# Side-chain swaps in an antibody against a Knr4/Smi1-like protein

The target was a Knr4/Smi1-like domain-containing protein from Streptomyces. The site lay mostly on helices, near both ends of the sequence shown.

Target: MDFADFVALIDETRRLHPWWLAGFEPMRATEEDLDHVRRELSISLPADYLRFMSEIGGGAFGFMDIFPARSDSPQRDDVVAVNSQSWCPANFYAFAPVGTGDLWGFSRDGDEAIDGVFFLDHEDGSLTSEGMGFLDFLAANALRPR

Starting antibody Fv: VH: EVQLVQSGAEVKKPGASVKVSCKASGYLSEAVTIYWVRQAPGQGLEWIGEIFLFLDERNFNEKFKSRATLTVDTSTSTAYLELSSLRSEDTAVYYCARTYGEYYWGQGTLVTVSS VL: DIQMTQSPSSLSASVGDRVTITCKASQNVYSYLAWFQQKPGKAPKGLIYSATSLQSGVPSRFSGSGSGTDFTLTISSLQPEDFATYYCQQSSYFPNTFGQGTKVEIK

Here is the predicted structure of the unmutated complex.
Amino acid sequence: MDFADFVALIDETRRLHPWWLAGFEPMRATEEDLDHVRRELSISLPADYLRFMSEIGGGAFGFMDIFPARSDSPQRDDVVAVNSQSWCPANFYAFAPVGTGDLWGFSRDGDEAIDGVFFLDHEDGSLTSEGMGFLDFLAANALRPR
Amino acid sequence: EVQLVQSGAEVKKPGASVKVSCKASGYLSEAVTIYWVRQAPGQGLEWIGEIFLFLDERNFNEKFKSRATLTVDTSTSTAYLELSSLRSEDTAVYYCARTYGEYYWGQGTLVTVSS
Amino acid sequence: DIQMTQSPSSLSASVGDRVTITCKASQNVYSYLAWFQQKPGKAPKGLIYSATSLQSGVPSRFSGSGSGTDFTLTISSLQPEDFATYYCQQSSYFPNTFGQGTKVEIK
């Protein structure tokens, strides 16, 4: 789906199920925050992801938790902290925890993260495609119960 | 621009059923909600119910819930309202509408219920 | 059910007049309010959605304001083609409900 469809889904989900989004306190990324991420991780990121981070923001987004670009607390991980860990593979950019120790993210081709969601298994380091782009994945997993 | 084209006028007897179709001119996004509204002659607008395609979730005015069925055929981009156990007071123009932020309405379908 | 009360029920105005129609909800509907125009024998036409957002193709003389329980549709300079009945609708609660309508007649 495109970004306009995704915003329409948020609005309609909020109308029909306000409690699903009641706890969402968005941490919107500034351009300085996104420049920081790009510089620290030496990465270019998918356009829809960047637009989500700036216009909607990270946090407890429906039924998912999305790492913010910049944390307001030392106790909350941001994308730089998570992706700088030695256990995070060099060919991966994590944007969300699964809740099991595993991560959702993008595969990296050199310095470029490609739009397409992967599951990272924290036990063996394997990547498995979810078969969806970023916005489709968030719609399926954040804007409805799993 | 999405256009909604409804099926033609119907004349029914009390106790019968009617099925009104509402075809969208393009692909229906999952973000769409399809509304059904009626207007009795000389009267205001009355909401019947809606279907949110993304969740396949239906909500009804309690007045119609036992007699109304809402369906969507995504392969043909066509929504349907079926209203059973018709009474003379069900005589109205029946509209489909969709929202995707903005509201677009079908042209209406006159259903006349008379003995 | 949420009662939507429009004021006035009807009005007569001249071309060029500023027209204001109000819609009051019996409880908080947030910004889930739309305005529609209906001409005799025609389907309703969307004017305003989300209380304040102008629908594409609608002239800029139409504007919506308000949130919560009190909403206003304004026509800044009435035109001959604006002769119609206007309805508000809330979509925050089920059943969704319409105001009783406001008939605008050109004097």

All structures and binding effects here were computed, not measured, and may be mistaken. Numbering runs sequentially along each chain rather than following an antibody scheme. Each mutant was compared with the parent sequence, the best design up to that point.

## Light-chain p.Ser91Tyr

Light-chain Ser91, in CDR-L3, hydrogen-bonded through its backbone to target Arg15. With tyrosine there, predicted binding was weaker. Tyr91 kept the bond and leaned against Arg15, while heavy-chain Leu55 lost contact with target Arg144. These changes did not clearly explain the setback.

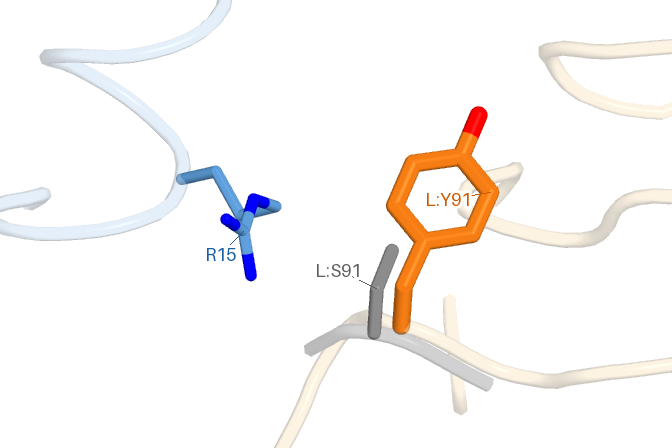
Light-chain p.Ser91Tyr, with the old side chain gray, the new one orange and target Arg15 blue. In every panel, a dashed line is a polar contact in that particular model; the description keeps to bonds found in a majority of the models.

## Heavy-chain p.Phe54Arg and p.Tyr100Trp; light-chain p.Ser91Arg and p.Phe94Leu

Heavy-chain Phe54 nestled against target Leu9, Ala139, Leu143 and Arg144, and heavy-chain Tyr100 against target Asp5 and Ala8. Light-chain Ser91 and Phe94 met target Arg15 and Leu16, respectively. The calculation strongly disfavored this mutant and could not place it reliably. Putting a charge into Phe54's largely hydrophobic niche may have contributed.

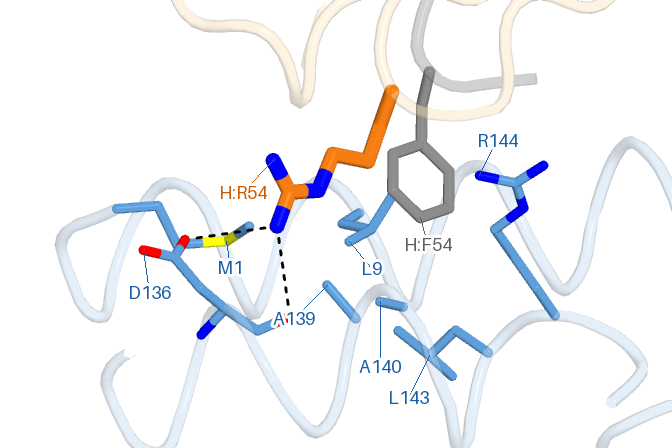
Heavy-chain p.Phe54Arg near target Leu9, Ala139, Leu143 and Arg144.

## Heavy-chain p.Thr33Arg, p.Phe54Asp and p.Tyr100Leu; light-chain p.Ser91Tyr

Heavy-chain Thr33 and Tyr100 hydrogen-bonded to target Glu12 and Asp5, respectively, heavy-chain Phe54 filled its niche, and light-chain Ser91 held target Arg15. Predicted affinity was far lower, and the binding geometry became uncertain. Aspartate probably suited the nonpolar niche poorly, though any of the swaps could have been responsible.

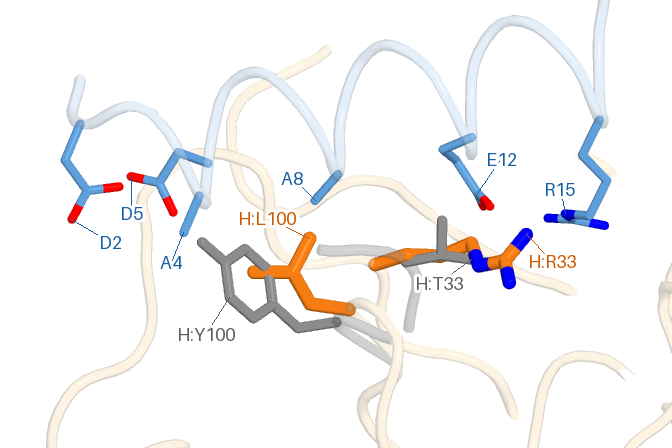
Heavy-chain p.Tyr100Leu and p.Thr33Arg, laid onto the parent's pose, near target Asp5, Ala8, Glu12 and Arg15.

## Heavy-chain p.Thr99Val

Heavy-chain Thr99, in CDR-H3, had no lasting contact with the target. Valine was predicted to be advantageous and was carried forward. It made no lasting contact either, and heavy-chain Leu55 slipped off target Arg144, so the contacts did not explain the gain. Trading a hydroxyl for a methyl may have improved packing within the antibody.

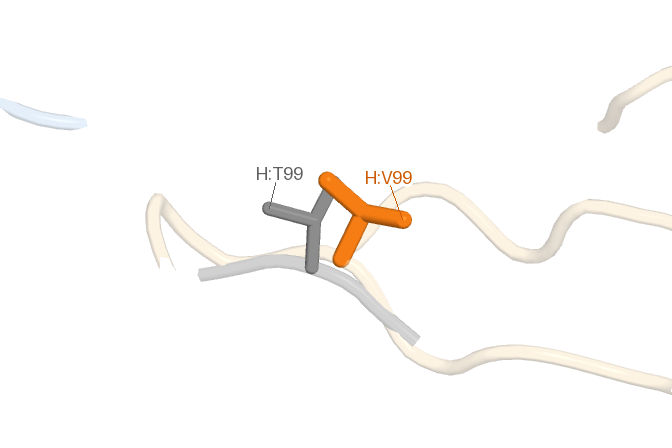
Heavy-chain p.Thr99Val, with no target residue close enough to draw.

## Heavy-chain p.Tyr35Ser, p.Phe52Gly and p.Phe54Tyr; light-chain p.Tyr32Thr

Heavy-chain Phe52 covered target Leu9, Glu12 and Leu16, with heavy-chain Phe54 in the adjoining niche. Light-chain Tyr32 rested on target Arg15, which heavy-chain Tyr35 only grazed. Predicted binding was much weaker, and no dependable complex emerged. Removing three aromatic rings at once probably cost too much packing surface.

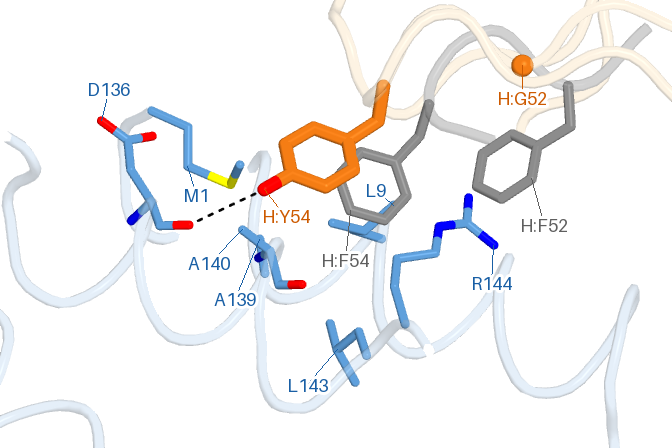
Heavy-chain p.Phe54Tyr and p.Phe52Gly near target Leu9, Ala139, Leu143 and Arg144.

## Heavy-chain p.Glu30Ser

Heavy-chain Glu30, in CDR-H1, merely brushed target Leu9. The swap to serine was predicted to be very damaging and left the antibody's placement unresolved. So faint a contact could not account for so large an effect.

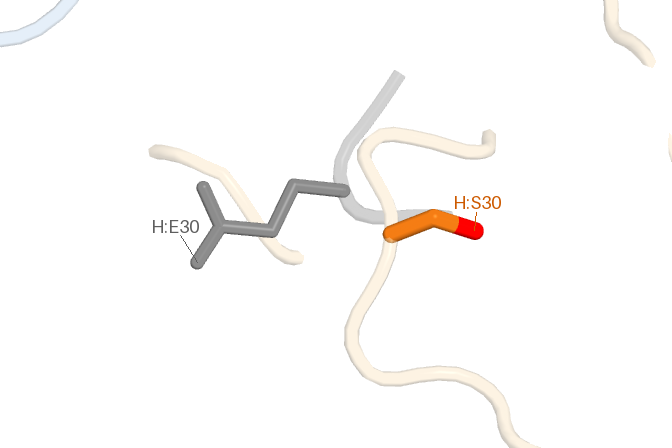
Heavy-chain p.Glu30Ser, laid onto the parent's pose, with no target residue near enough to draw.

## Heavy-chain p.Glu30Ser, p.Tyr100Val and p.Gly101Leu

Heavy-chain Glu30 grazed target Leu9, and heavy-chain Gly101 had no steady partner. Heavy-chain Tyr100 lay against target Asp5 and Ala8, hydrogen-bonding to the aspartate's side chain and backbone. Predicted affinity was higher, and all three swaps entered the parent sequence.

Leu101 now pressed against target Ala8 and Asp11, while Val100 only skimmed target Asp5 and Ala8. Ser30 brushed target Met1 and Leu9, and heavy-chain Ala31 traded target Ala8 for Asp5. Leucine's nonpolar reach along the helix may have compensated for the tyrosine, although no swap could be credited individually. A swap disfavored alone had thus survived in combination.

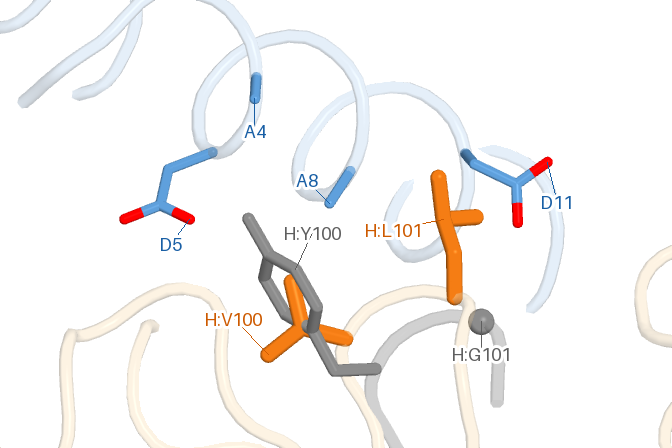
Heavy-chain p.Tyr100Val and p.Gly101Leu near target Ala4, Asp5, Ala8 and Asp11.

## Heavy-chain p.Ser30Glu, p.Ala31Ser, p.Leu55Phe and p.Leu101Ser

In the heavy chain, Ser30 brushed target Met1 and Leu9, Ala31 met target Asp5 and Leu9, Leu55 touched target Trp20, and Leu101 covered target Ala8 and Asp11. This mutant was heavily disfavored by the calculation. Phe55 reached target Thr13, His17 and Trp20, but Ser31 kept only target Leu9, Ser101 scarcely reached target Asp11, and Glu30 had no stable contact. Heavy-chain Ser29 also lost its hydrogen bond to target Asp5. Reduced packing along the helix plausibly outweighed the new ring's contacts.

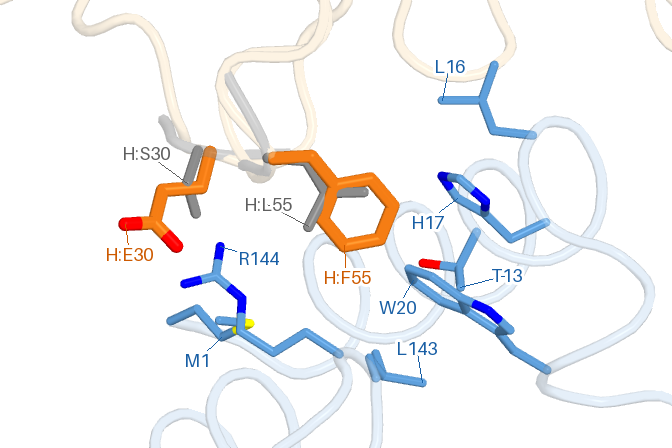
Heavy-chain p.Leu55Phe and p.Ser30Glu near target Met1, Thr13, His17 and Trp20.

## Heavy-chain p.Phe52Ile

Heavy-chain Phe52, in CDR-H2, spanned target Leu9, Glu12 and Leu16 on successive helical turns. Isoleucine made predicted binding far weaker, with no trustworthy arrangement of the partners. Hydrophobicity alone was apparently insufficient: a shorter, branched side chain probably could not cover the same surface as a flat ring.

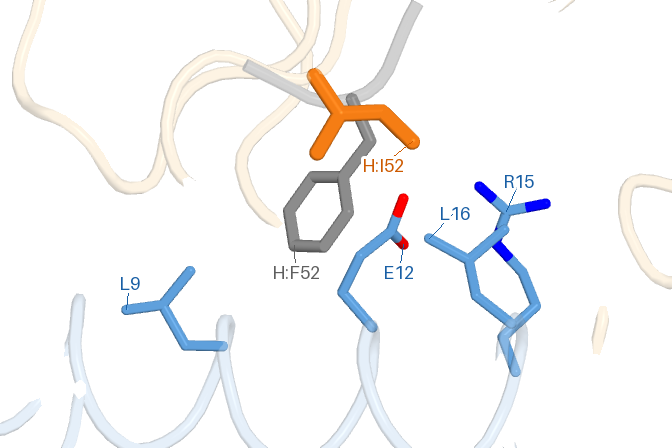
Heavy-chain p.Phe52Ile near target Leu9, Glu12, Arg15 and Leu16.

## Heavy-chain p.Phe52Tyr

This swap added a hydroxyl to the ring lying over target Leu9, Glu12 and Leu16. Predicted affinity was lower. Tyr52 retained that packing and hydrogen-bonded to target Thr13 and the backbone of target Leu9, while heavy-chain Ser29 lost its bond to target Asp5. The new bonds may not have repaid the cost of stripping water from the hydroxyl.

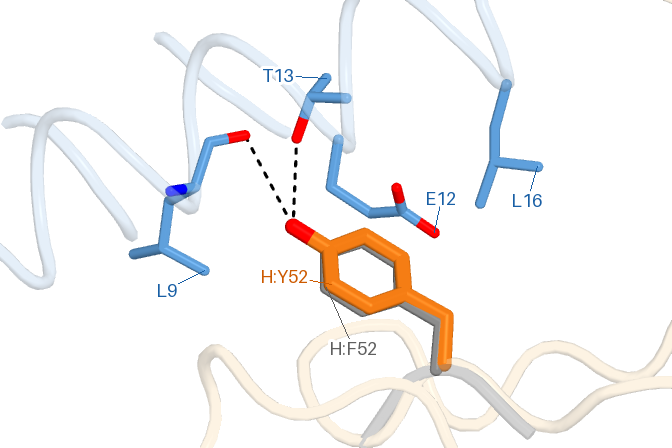
Heavy-chain p.Phe52Tyr near target Leu9, Glu12, Thr13 and Leu16.

## Heavy-chain p.Ser30Trp and p.Tyr35Thr; light-chain p.Ser92Ile

Heavy-chain Ser30 lightly touched target Met1 and Leu9, heavy-chain Tyr35 grazed target Arg15, and light-chain Ser92 had no persistent contact. The combination was predicted to be damaging. Trp30 only brushed target Leu9, and Thr35 engaged nothing steadily. Ile92 packed against target Arg15 as light-chain Ser91 stopped doing so, suggesting that the added bulk merely exchanged one contact for another.

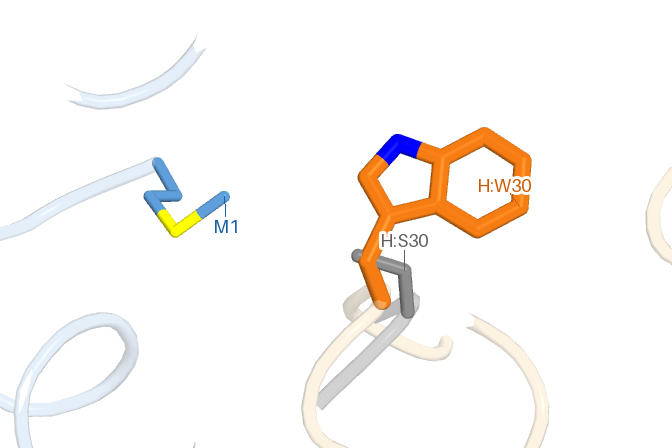
Heavy-chain p.Ser30Trp near target Met1.

## Heavy-chain p.Ser29Gly, p.Tyr35Leu and p.Phe52Asn; light-chain p.Ser91Met

In the heavy chain, Ser29 hydrogen-bonded to target Asp5, Tyr35 grazed target Arg15, and Phe52 covered target Leu9, Glu12 and Leu16. Light-chain Ser91 bonded to and lay against target Arg15. Predicted affinity was much lower, and no convincing binding mode was found. Small, polar asparagine was likely a poor match for the target leucines, though its effect was not isolated.

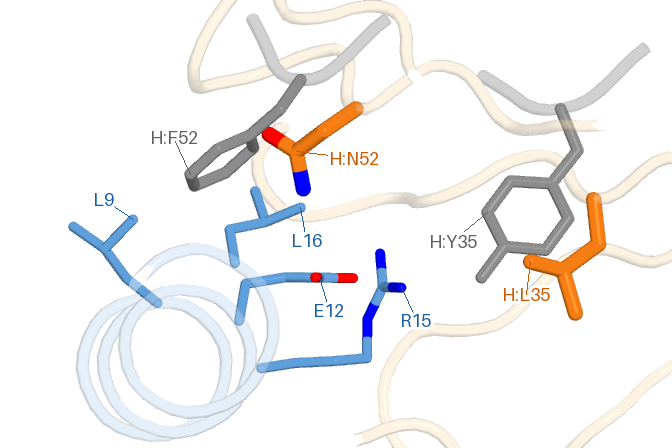
Heavy-chain p.Phe52Asn and p.Tyr35Leu near target Leu9, Glu12, Arg15 and Leu16.

## Heavy-chain p.Thr33Pro, p.Phe52Trp, p.Phe54Leu and p.Leu55Tyr

Heavy-chain Thr33 hydrogen-bonded to target Glu12. Heavy-chain Phe52, Phe54 and Leu55 covered a patch including target Leu9, Leu16, Trp20 and Leu143, and Phe54's backbone bonded to target Arg144. The calculation sharply disfavored the mutant, leaving its contacts uncertain. Proline lacks threonine's hydroxyl, and resizing three neighboring side chains may have spoiled the fit of CDR-H2.

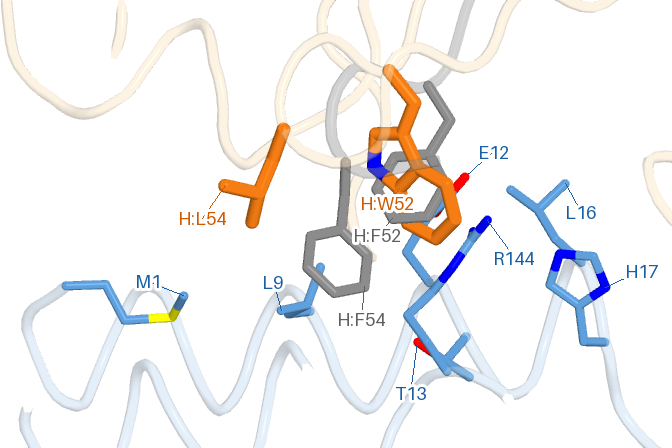
Heavy-chain p.Phe52Trp and p.Phe54Leu near target Leu9, Glu12, Leu16 and Arg144.

## Heavy-chain p.Val32Thr and p.Tyr35Val; light-chain p.Tyr30Gly and p.Ser92Gly

Heavy-chain Tyr35 grazed target Arg15, and the other three residues made no sustained contact. Predicted binding was stronger, so all four swaps were kept. None of the new residues engaged the target steadily, and heavy-chain Ser29 lost its bond to target Asp5. The contacts did not explain the gain, which perhaps arose from how the loops settled.

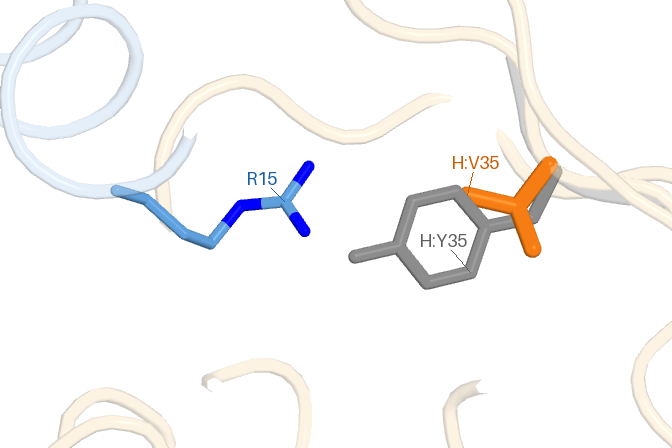
Heavy-chain p.Tyr35Val near target Arg15.

## The resulting design

That last mutant was the best overall, with a confidently modelled interface and far stronger predicted binding than the start. It carried heavy-chain p.Glu30Ser, p.Val32Thr, p.Tyr35Val, p.Thr99Val, p.Tyr100Val and p.Gly101Leu, plus light-chain p.Tyr30Gly and p.Ser92Gly.

Final Fv: VH: EVQLVQSGAEVKKPGASVKVSCKASGYLSSATTIVWVRQAPGQGLEWIGEIFLFLDERNFNEKFKSRATLTVDTSTSTAYLELSSLRSEDTAVYYCARVVLEYYWGQGTLVTVSS VL: DIQMTQSPSSLSASVGDRVTITCKASQNVGSYLAWFQQKPGKAPKGLIYSATSLQSGVPSRFSGSGSGTDFTLTISSLQPEDFATYYCQQSGYFPNTFGQGTKVEIK

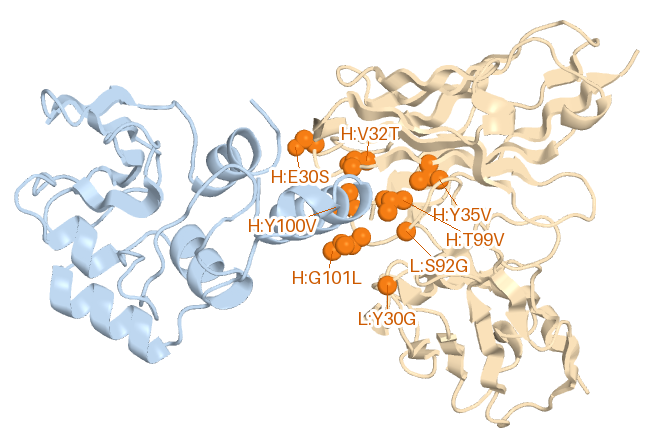
The final complex, with the target pale blue, the antibody pale orange and side chains differing from the start as orange spheres.

## What this target wants from a binder

The predictions favored a hydrophobic heavy-chain core: Phe52 over target Leu9 and Leu16, Phe54 against target Leu9, Ala139 and Leu143, and Leu55 beside target Trp20. In CDR-H3 they favored aliphatic Val99, Val100 and Leu101, the last covering target Ala8 and Asp11.

Polar contacts persisted around this core, with heavy-chain Thr33 and Glu57 hydrogen-bonding to target Glu12 and His17, respectively. Target Arg15 formed a salt bridge with heavy-chain Glu50 and lay against light-chain Tyr32 and the small Ser91, while light-chain Phe94 covered target Leu16.

The calculation disfavored isoleucine or tyrosine at heavy-chain position 52, tyrosine at light-chain position 91, heavy-chain p.Glu30Ser alone, and every combination that replaced heavy-chain Phe54. Extra contacts did not guarantee higher predicted affinity, and the favored mutants left CDR-H2 intact while adjusting residues around it.